Fitting a nanobody to a cofactor biosynthesis protein

A surface that mixes hydrophobic side chains, charged groups and glycines poses an awkward chemical problem: a binder has to cover the greasy parts without stranding polar groups away from water. The target here, a bacterial dinitrogenase iron-molybdenum cofactor biosynthesis protein, offered such a surface along its helices and neighboring loops.

The target sequence was: MKVIVTSEGKNLDSKVDQRFGRAKYFMLVDTDTMEYQVIDNEAVSQGGGAGVKAAQITIDSGAKVLLTGNVGPNAYEVLKSGGMDIIVGVNGTIREAIQKFKSGELKSEGGPNVASHHGLQ

The starting binder was a nanobody of 118 residues: QVQLQESGGGLVQPGGSLRLSCAASGSTSNIYIMGWYRQVPGKERELVATIHKRGIEYFADSARGRFTISRGNAKNTVYLQMNNLKPEDTAVYYCWSLELGPEPTKTWGQGTQVTVSS

Predicted structure:
């Protein structure tokens, strides 16, 4: 499965970037192999609309799940419209975030119908 | 600049169906996602359904299984087929588009009223 994580750096021991729209990088990780691709966030240099542009970048990556710290309402709407499953409030390293996701810790209530993590922001 | 025109709203009985249409005109070549939001008075607009230019579809939980979204042959028209309508589906439905460009731009239609009366 392809997961995208906002990252402060270019490796799995980097910290999750708490900002979605202005994250330094997106890490596209295959959770089965742990191979990853670093995507520069071109939106970080935008004057306005960074969240919407970042959402476009992450949707186009082919990821099905986003792990990040915070997502604004406009970016959230665009991400959902692109079919992205959004997990917010994620911290620690990229490796730790992926491990928690794979173990079900970040989605302990279950699938898409669990409301406890939806509607954030 | 993109302009969006909705049509197909109206009054319908519970359990009935409506088909909403959204025609995009103007500079439409950069449209990335089109779709539908709805708004009940006093509440924020909520996403209903979208279709990505590559055909990826999204449905809110309230719409999943009851609504379908499709493009017309010209790619500039999007349809929302709403089946098994319920009173809680009553809202103003807005067509929405996201354009790609140097800066991403959202465009909204003027809205069409859908009323499901008991």
């Amino acid at each position: 499965m392809k997961v995208i994580v906002t990252s402060e750096g270019k490796n799995l021991d980097s910290k999750v970037d708490q900002r979605f729209g202005r994250a330094k990088y997106f890490m596209l990780v295959d959770t089965d192999t742990m191979e990853y691709q670093v995507i520069d966030n071109e939106a970080v240099s935008q004057g306005g609309g960074a969240g919407v542009k970042a959402a476009q970048i992450t949707i186009d990556s082919g990821a099905k799940v986003l792990l990040t710290g915070n997502v604004g309402p406009n970016a959230y709407e665009v991400l959902k419209s692109g079919g992205m499953d959004i997990i917010v409030g994620v911290n620690g390293t990229i490796r730790e975030a992926i491990q928690k996701f794979k173990s079900g810790e970040l989605k302990s209530e279950g699938g898409p119908n669990v409301a406890s993590h939806h509607g954030l922001q | 600049q993109v302009q969006l025109q909705e049509s197909g709203g109206g009054l319908v009985q519970p359990g009935g169906s409506l088909r909403l249409s959204c025609a995009a005109s103007g500079s439409t070549s950069n449209i990335y996602i089109m779709g539908w939001y709805r708004q009940v008075p006093g509440k924020e607009r909520e996403l209903v359904a979208t279709i990505h230019k590559r055909g990826i579809e999204y449905f809110a939980d309230s719409a999943r299984g009851r609504f379908t979204i499709s493009r017309g042959n010209a790619k500039n028209t999007v349809y929302l087929q709403m089946n098994n309508l319920k009173p809680e589906d009553t809202a103003v439905y807005y067509c929405w588009s996201l354009e790609l460009g140097p800066e991403p731009t959202k465009t909204w239609g003027q809205g069409t009223q859908v009323t499901v009366s008991s």

Residues are numbered sequentially along each chain, not by an antibody scheme. Every structure and binding outcome here was predicted from a modeled interface, not measured. Each candidate was made from the best design so far, the incumbent, and compared with it.

The first candidate combined Tyr32Thr and Tyr58Asn. The binder's Tyr32, in the CDR1 loop, lay against target Gln56 and hydrogen-bonded to that residue's backbone and to Asp60, while Tyr58 in CDR2 rested on target Gly83. The mutant was predicted to grip more loosely than the incumbent. It had no reliable modeled placement, and neither mutation could be blamed alone.

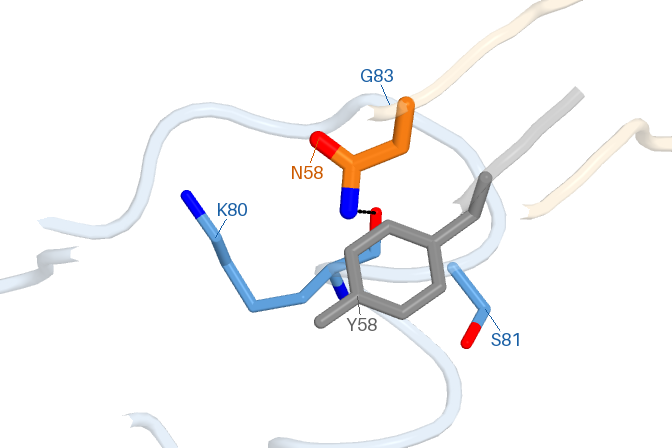
Tyr58Asn is shown near target Lys80, Ser81 and Gly83, with the old side chain gray, the new one orange and target residues blue. Throughout, dashed lines are the polar contacts of just the one model drawn; some don't hold up in repeat predictions, and the text doesn't count them.

Tyr32His put a smaller ring in place of the tyrosine that touched target Gln56 and Asp60. Predicted affinity was compromised. No dependable structure emerged, but histidine may be too short to reproduce the tyrosine's hydrogen bonds.

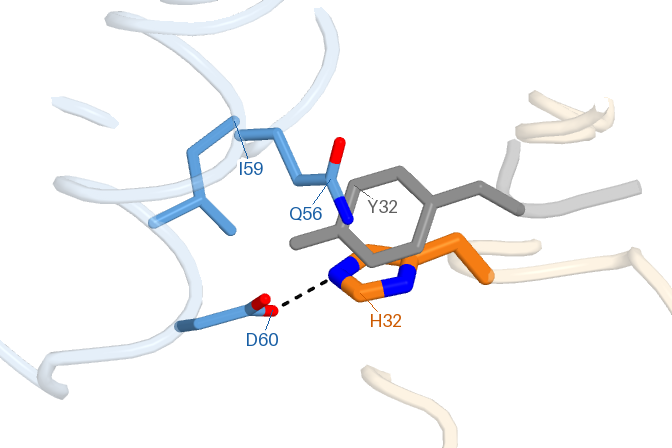
Tyr32His is shown with target Gln56, Ile59 and Asp60.

Lys53Ser and Arg54Asp changed CDR2, where Lys53 had no consistent partner and Arg54 only grazed target Asp60. The computed effect on binding was unfavorable. The new contacts were uncertain, though trading two positive charges for a negative one near an aspartate could plausibly cause repulsion.

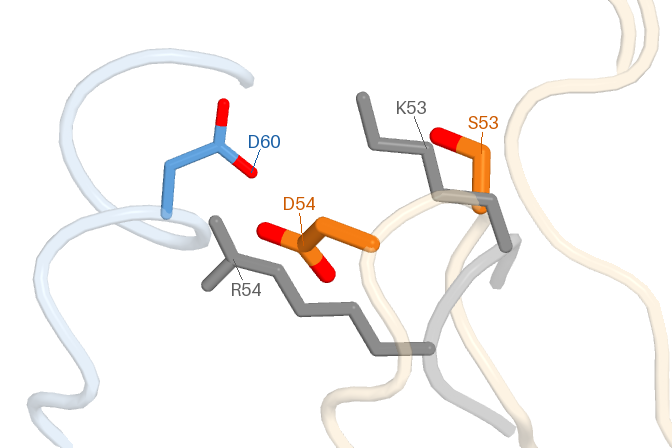
Lys53Ser and Arg54Asp are shown with target Asp60.

Tyr32Arg came with Leu98Asp, replacing both the ring on target Gln56 and a CDR3 leucine that leaned on target Val78. The modeled grip loosened, and the binder could not be placed with confidence. Losing the tyrosine or pressing a carboxylate against valine could each have been costly.

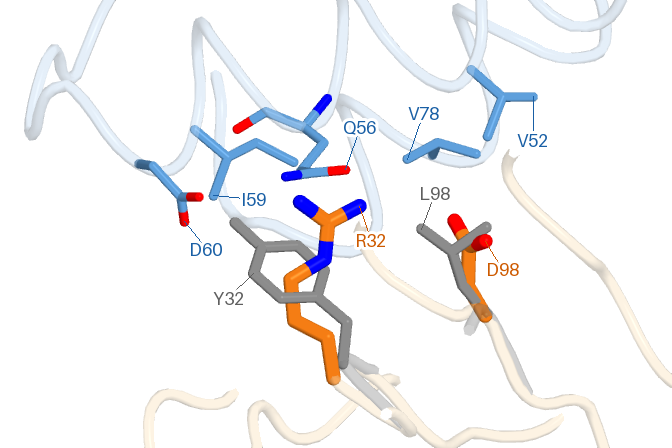
Tyr32Arg and Leu98Asp are overlaid on the earlier design's pose, near target Gln56, Asp60 and Val78.

His52Leu and Leu100His altered a CDR2 histidine touching target Ile59 and a CDR3 leucine touching target Gln56. Together they lowered the predicted affinity. With no trustworthy pose, the contacts could not say why.

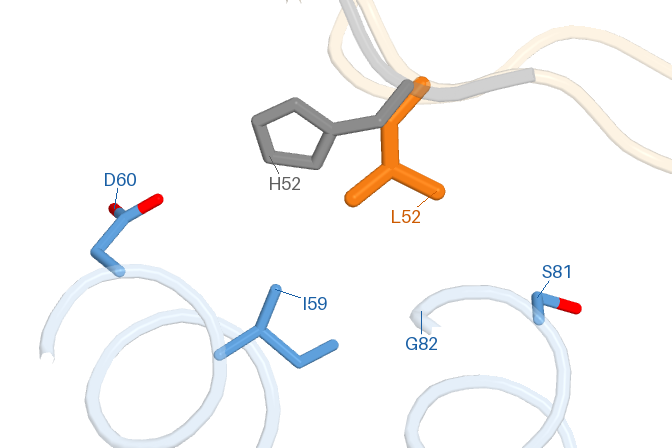
His52Leu is shown with target Ile59, Asp60, Ser81 and Gly82.

Tyr32Ser kept a hydroxyl but removed the ring that lay along target Gln56. Its predicted effect was unfavorable. The pose was unresolved, but serine presumably could neither cover the glutamine nor reach as far toward target Asp60.

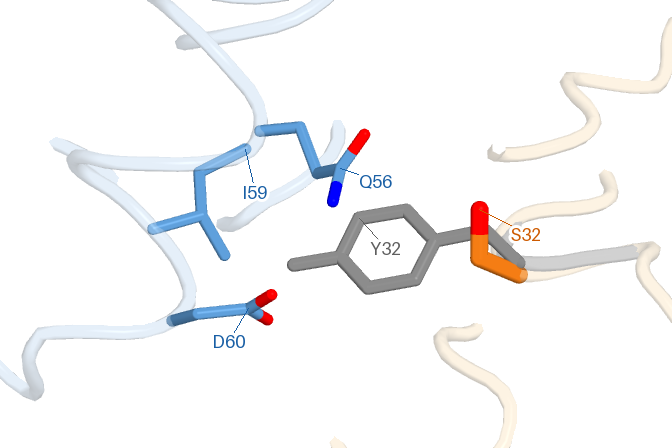
Tyr32Ser is overlaid on the earlier design's pose, beside target Gln56, Ile59 and Asp60.

Tyr32Trp and Arg54Tyr put large aromatics at two positions facing target Asp60, one hydrogen-bonded to it and one just within reach. This binder was expected to hold on more loosely, and its position on the target remained uncertain. Tryptophan lacks tyrosine's hydroxyl, which may have mattered, although the second mutation clouded that reading.

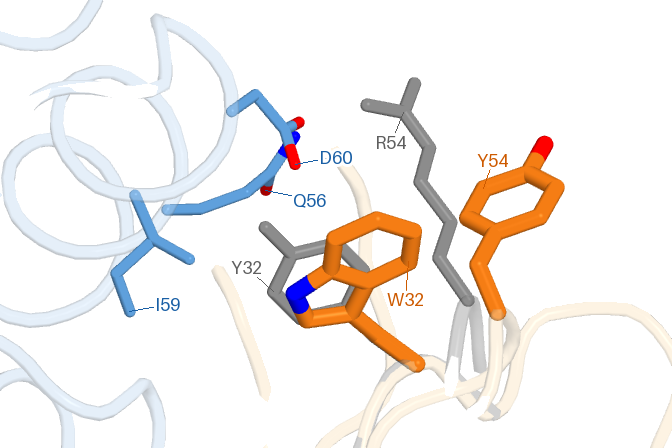
Tyr32Trp and Arg54Tyr are overlaid on the earlier design's pose, beside target Gln56, Ile59 and Asp60.

Ile33Leu and Arg54Lys changed a CDR1 residue resting on target Ser81 and the arginine at the edge of target Asp60. Predicted affinity improved, and this candidate replaced the starting design as incumbent. Leu33 covered target Gly82 as well as Ser81, while Lys54 still only brushed Asp60. Elsewhere, binder Tyr32 gained contact with target Ile59, and binder Pro104 with target Asn74. Leucine branches farther from the backbone than isoleucine and may have fitted the helix end better, though the two mutations were never separated.

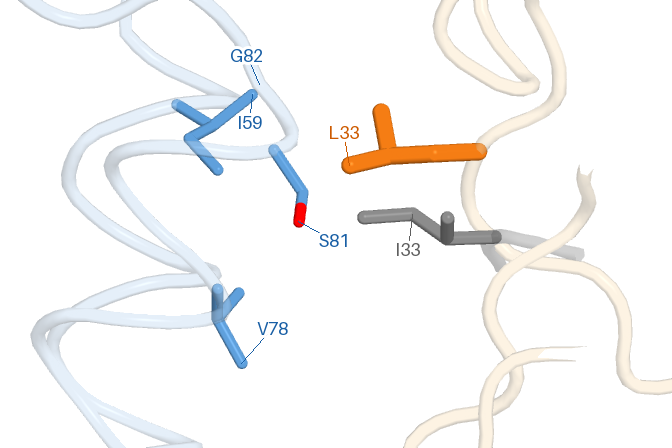
Ile33Leu is shown with target Ile59, Val78, Ser81 and Gly82.

Leu33Gly and Leu98Met removed the side chain over target Ser81 and Gly82 and lengthened the one on target Val78. The computed effect was roughly neutral, so the incumbent stayed. Gly33 made no lasting contact, whereas Met98 spread across target Glu77, Val78 and Ser81. Binder His52 switched its hydrogen bond from target Asp60 to Ser81, Glu103 met target Asn74, and Tyr32 left target Ile59. Gains and losses may have canceled.

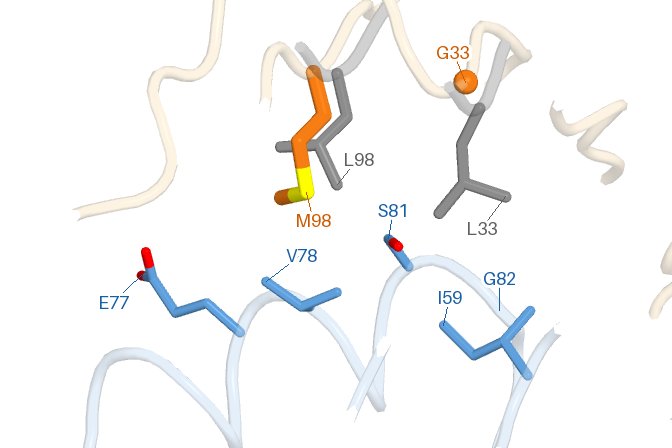
Leu33Gly and Leu98Met are shown with target Glu77, Val78, Ser81 and Gly82.

Lys106Asn shortened and neutralized a CDR3 residue that, in this incumbent, lay against target Glu77 and hydrogen-bonded to Ser81. The predicted grip was far looser. No reliable pose remained to explain the drop, though this particular design may have depended on the lysine to stay seated.

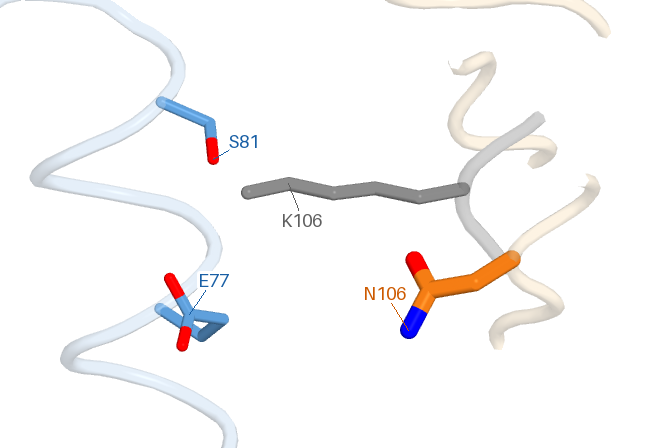
Lys106Asn is shown with target Glu77 and Ser81.

His52Thr replaced a ring that pressed against target Ile59 and Asp60 and hydrogen-bonded to the latter. Predicted affinity improved greatly, making this the incumbent. Thr52 only skimmed those two residues, while binder Lys54 settled against Asp60. The contacts did not readily explain so large a gain; perhaps the smaller side chain relieved crowding between CDR2 and the helix.

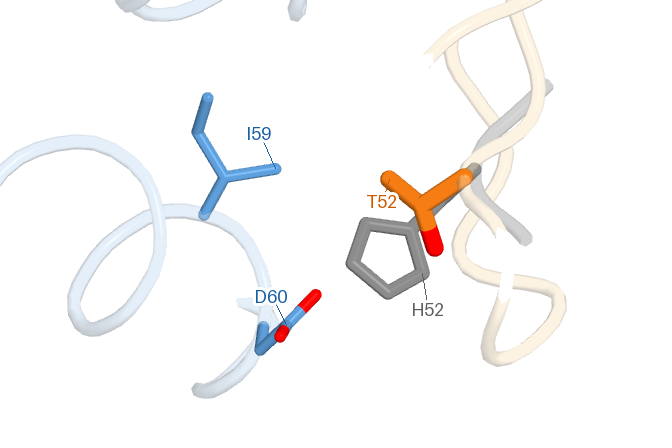
His52Thr is shown with target Ile59 and Asp60.

Tyr58Arg and Leu100Val changed the ring over target Gly82 and Gly83 and the leucine now spanning target Val52, Gln56 and Val78. The modeled effect was about nil, and neither was kept. Arg58 touched target Ile59 and Gly83 and hydrogen-bonded to the backbones of Ile59 and Ala63, while the shorter Val100 no longer reached Val78. Binder Thr52 gained a hydrogen bond to target Asp60, but Glu57 lost its backbone bond to target Lys64, and Tyr32 lost touch with Ile59. The new polar contacts may simply have offset the losses.

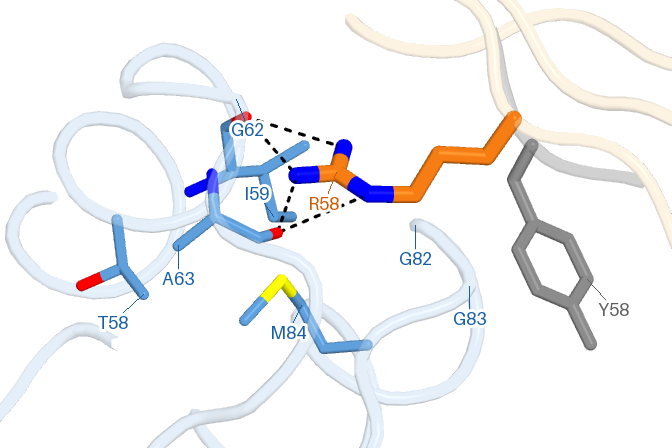
Tyr58Arg is shown with target Ile59, Ala63, Gly82 and Gly83.

Ile56Val and Pro104Leu trimmed a CDR2 residue on target Asp60 and replaced a CDR3 proline lying against target Asn74, Glu77 and Val78. The binder was predicted to grip more tightly and became the incumbent. Val56 stayed on Asp60, and Leu104 kept the proline's partners while adding target Val52. Binder Thr52 gained a hydrogen bond to Asp60, and Tyr32 lost its contact with target Ile59. Fuller hydrophobic coverage of the target's two valines was a plausible cause, although credit belonged to the pair of mutations.

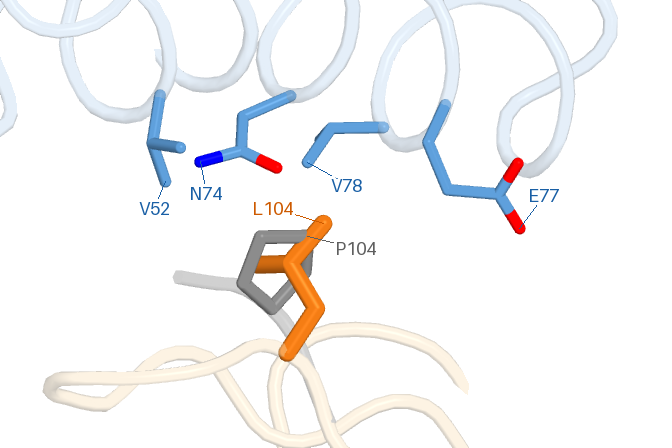
Pro104Leu is shown with target Val52, Asn74, Glu77 and Val78.

Tyr58Asn and Lys106Asn replaced the ring on target Gly82 and Gly83 and a lysine now salt-bridged to target Glu77. Predicted affinity was about conserved, and the incumbent stood. Asn58 still covered both glycines, while Asn106 scarcely reached Glu77. Apparently neither the ring nor the salt bridge was essential in this background.

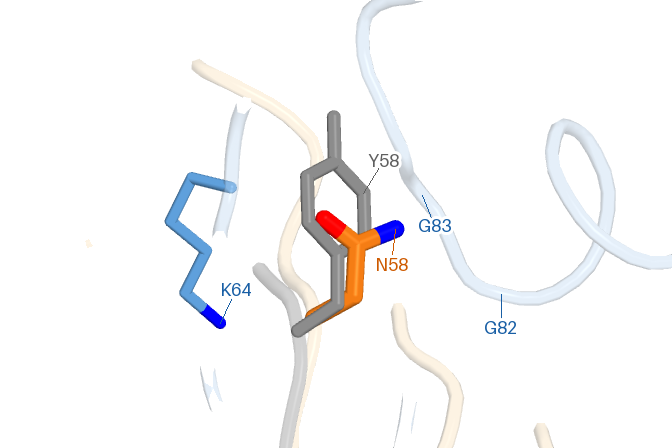
Tyr58Asn is shown with target Lys64, Gly82 and Gly83.

Pro102Asp added a charge at a CDR3 position with no regular target partner. Its computed effect was negligible, and it was not adopted. The aspartate found no partner either and probably faced solvent.

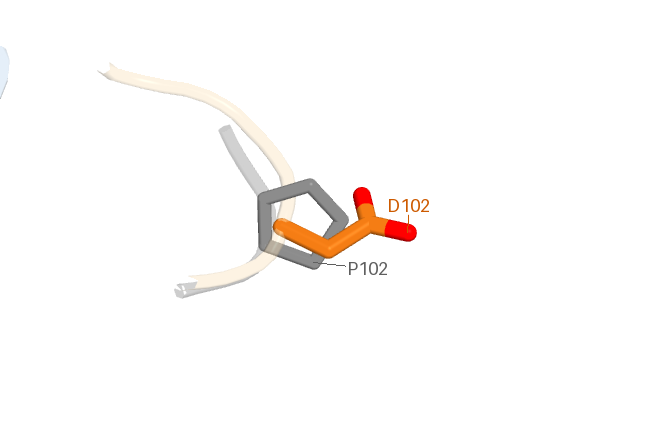
Pro102Asp is shown with no target residue close enough to draw.

Lys106Asn was then made alone in this incumbent, removing the salt bridge to target Glu77. The binder was predicted to grip about as tightly as before, so the lysine stayed. Asn106 hydrogen-bonded to Glu77, which may have compensated. The same mutation had earlier caused a large predicted loss, suggesting that the intervening changes had made the interface less reliant on this position.

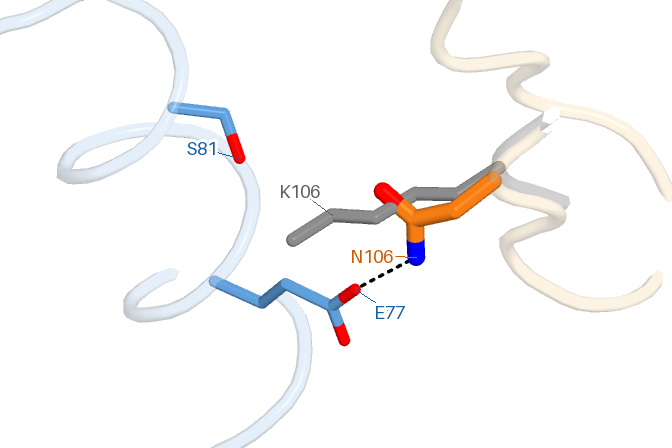
Lys106Asn is shown beside target Glu77 and Ser81.

The best design carried Ile33Leu, His52Thr, Arg54Lys, Ile56Val and Pro104Leu. It was predicted to bind far better than the start, with a confidently modeled interface.

Its sequence was: QVQLQESGGGLVQPGGSLRLSCAASGSTSNIYLMGWYRQVPGKERELVATITKKGVEYFADSARGRFTISRGNAKNTVYLQMNNLKPEDTAVYYCWSLELGPELTKTWGQGTQVTVSS

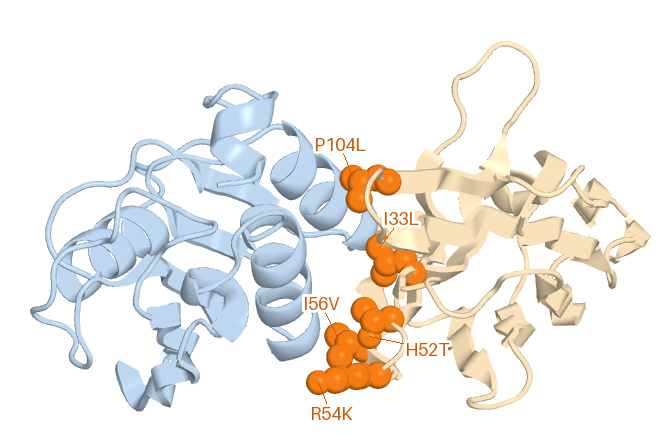
The final complex is shown with the target pale blue, the binder pale orange and the side chains that differ from the start as orange spheres.

Overall, the predictions favored keeping tyrosine at binder position 32, where it covered target Gln56 and hydrogen-bonded to its backbone and to Asp60. Every candidate that replaced it fared worse, although only histidine and serine were tested alone. Around target Asp60, they favored a small, polar threonine at binder position 52, the clearest single gain, accompanied by Lys54 and Val56. They argued against making binder positions 53 and 54 jointly more negative.

On the nonpolar side, the favored design used leucines: Leu33 over target Ser81 and Gly82, and Leu98, Leu100 and Leu104 around the patch formed by target Val52 and Val78. Binder Trp96 on target Ser81 and Glu57 at target Lys64 also belonged to the interface but were never varied. Binder positions 58 and 102 looked tolerant, whereas Lys106 opposite target Glu77 was the safer choice, since the predictions accepted asparagine there only after the rest of the interface had improved.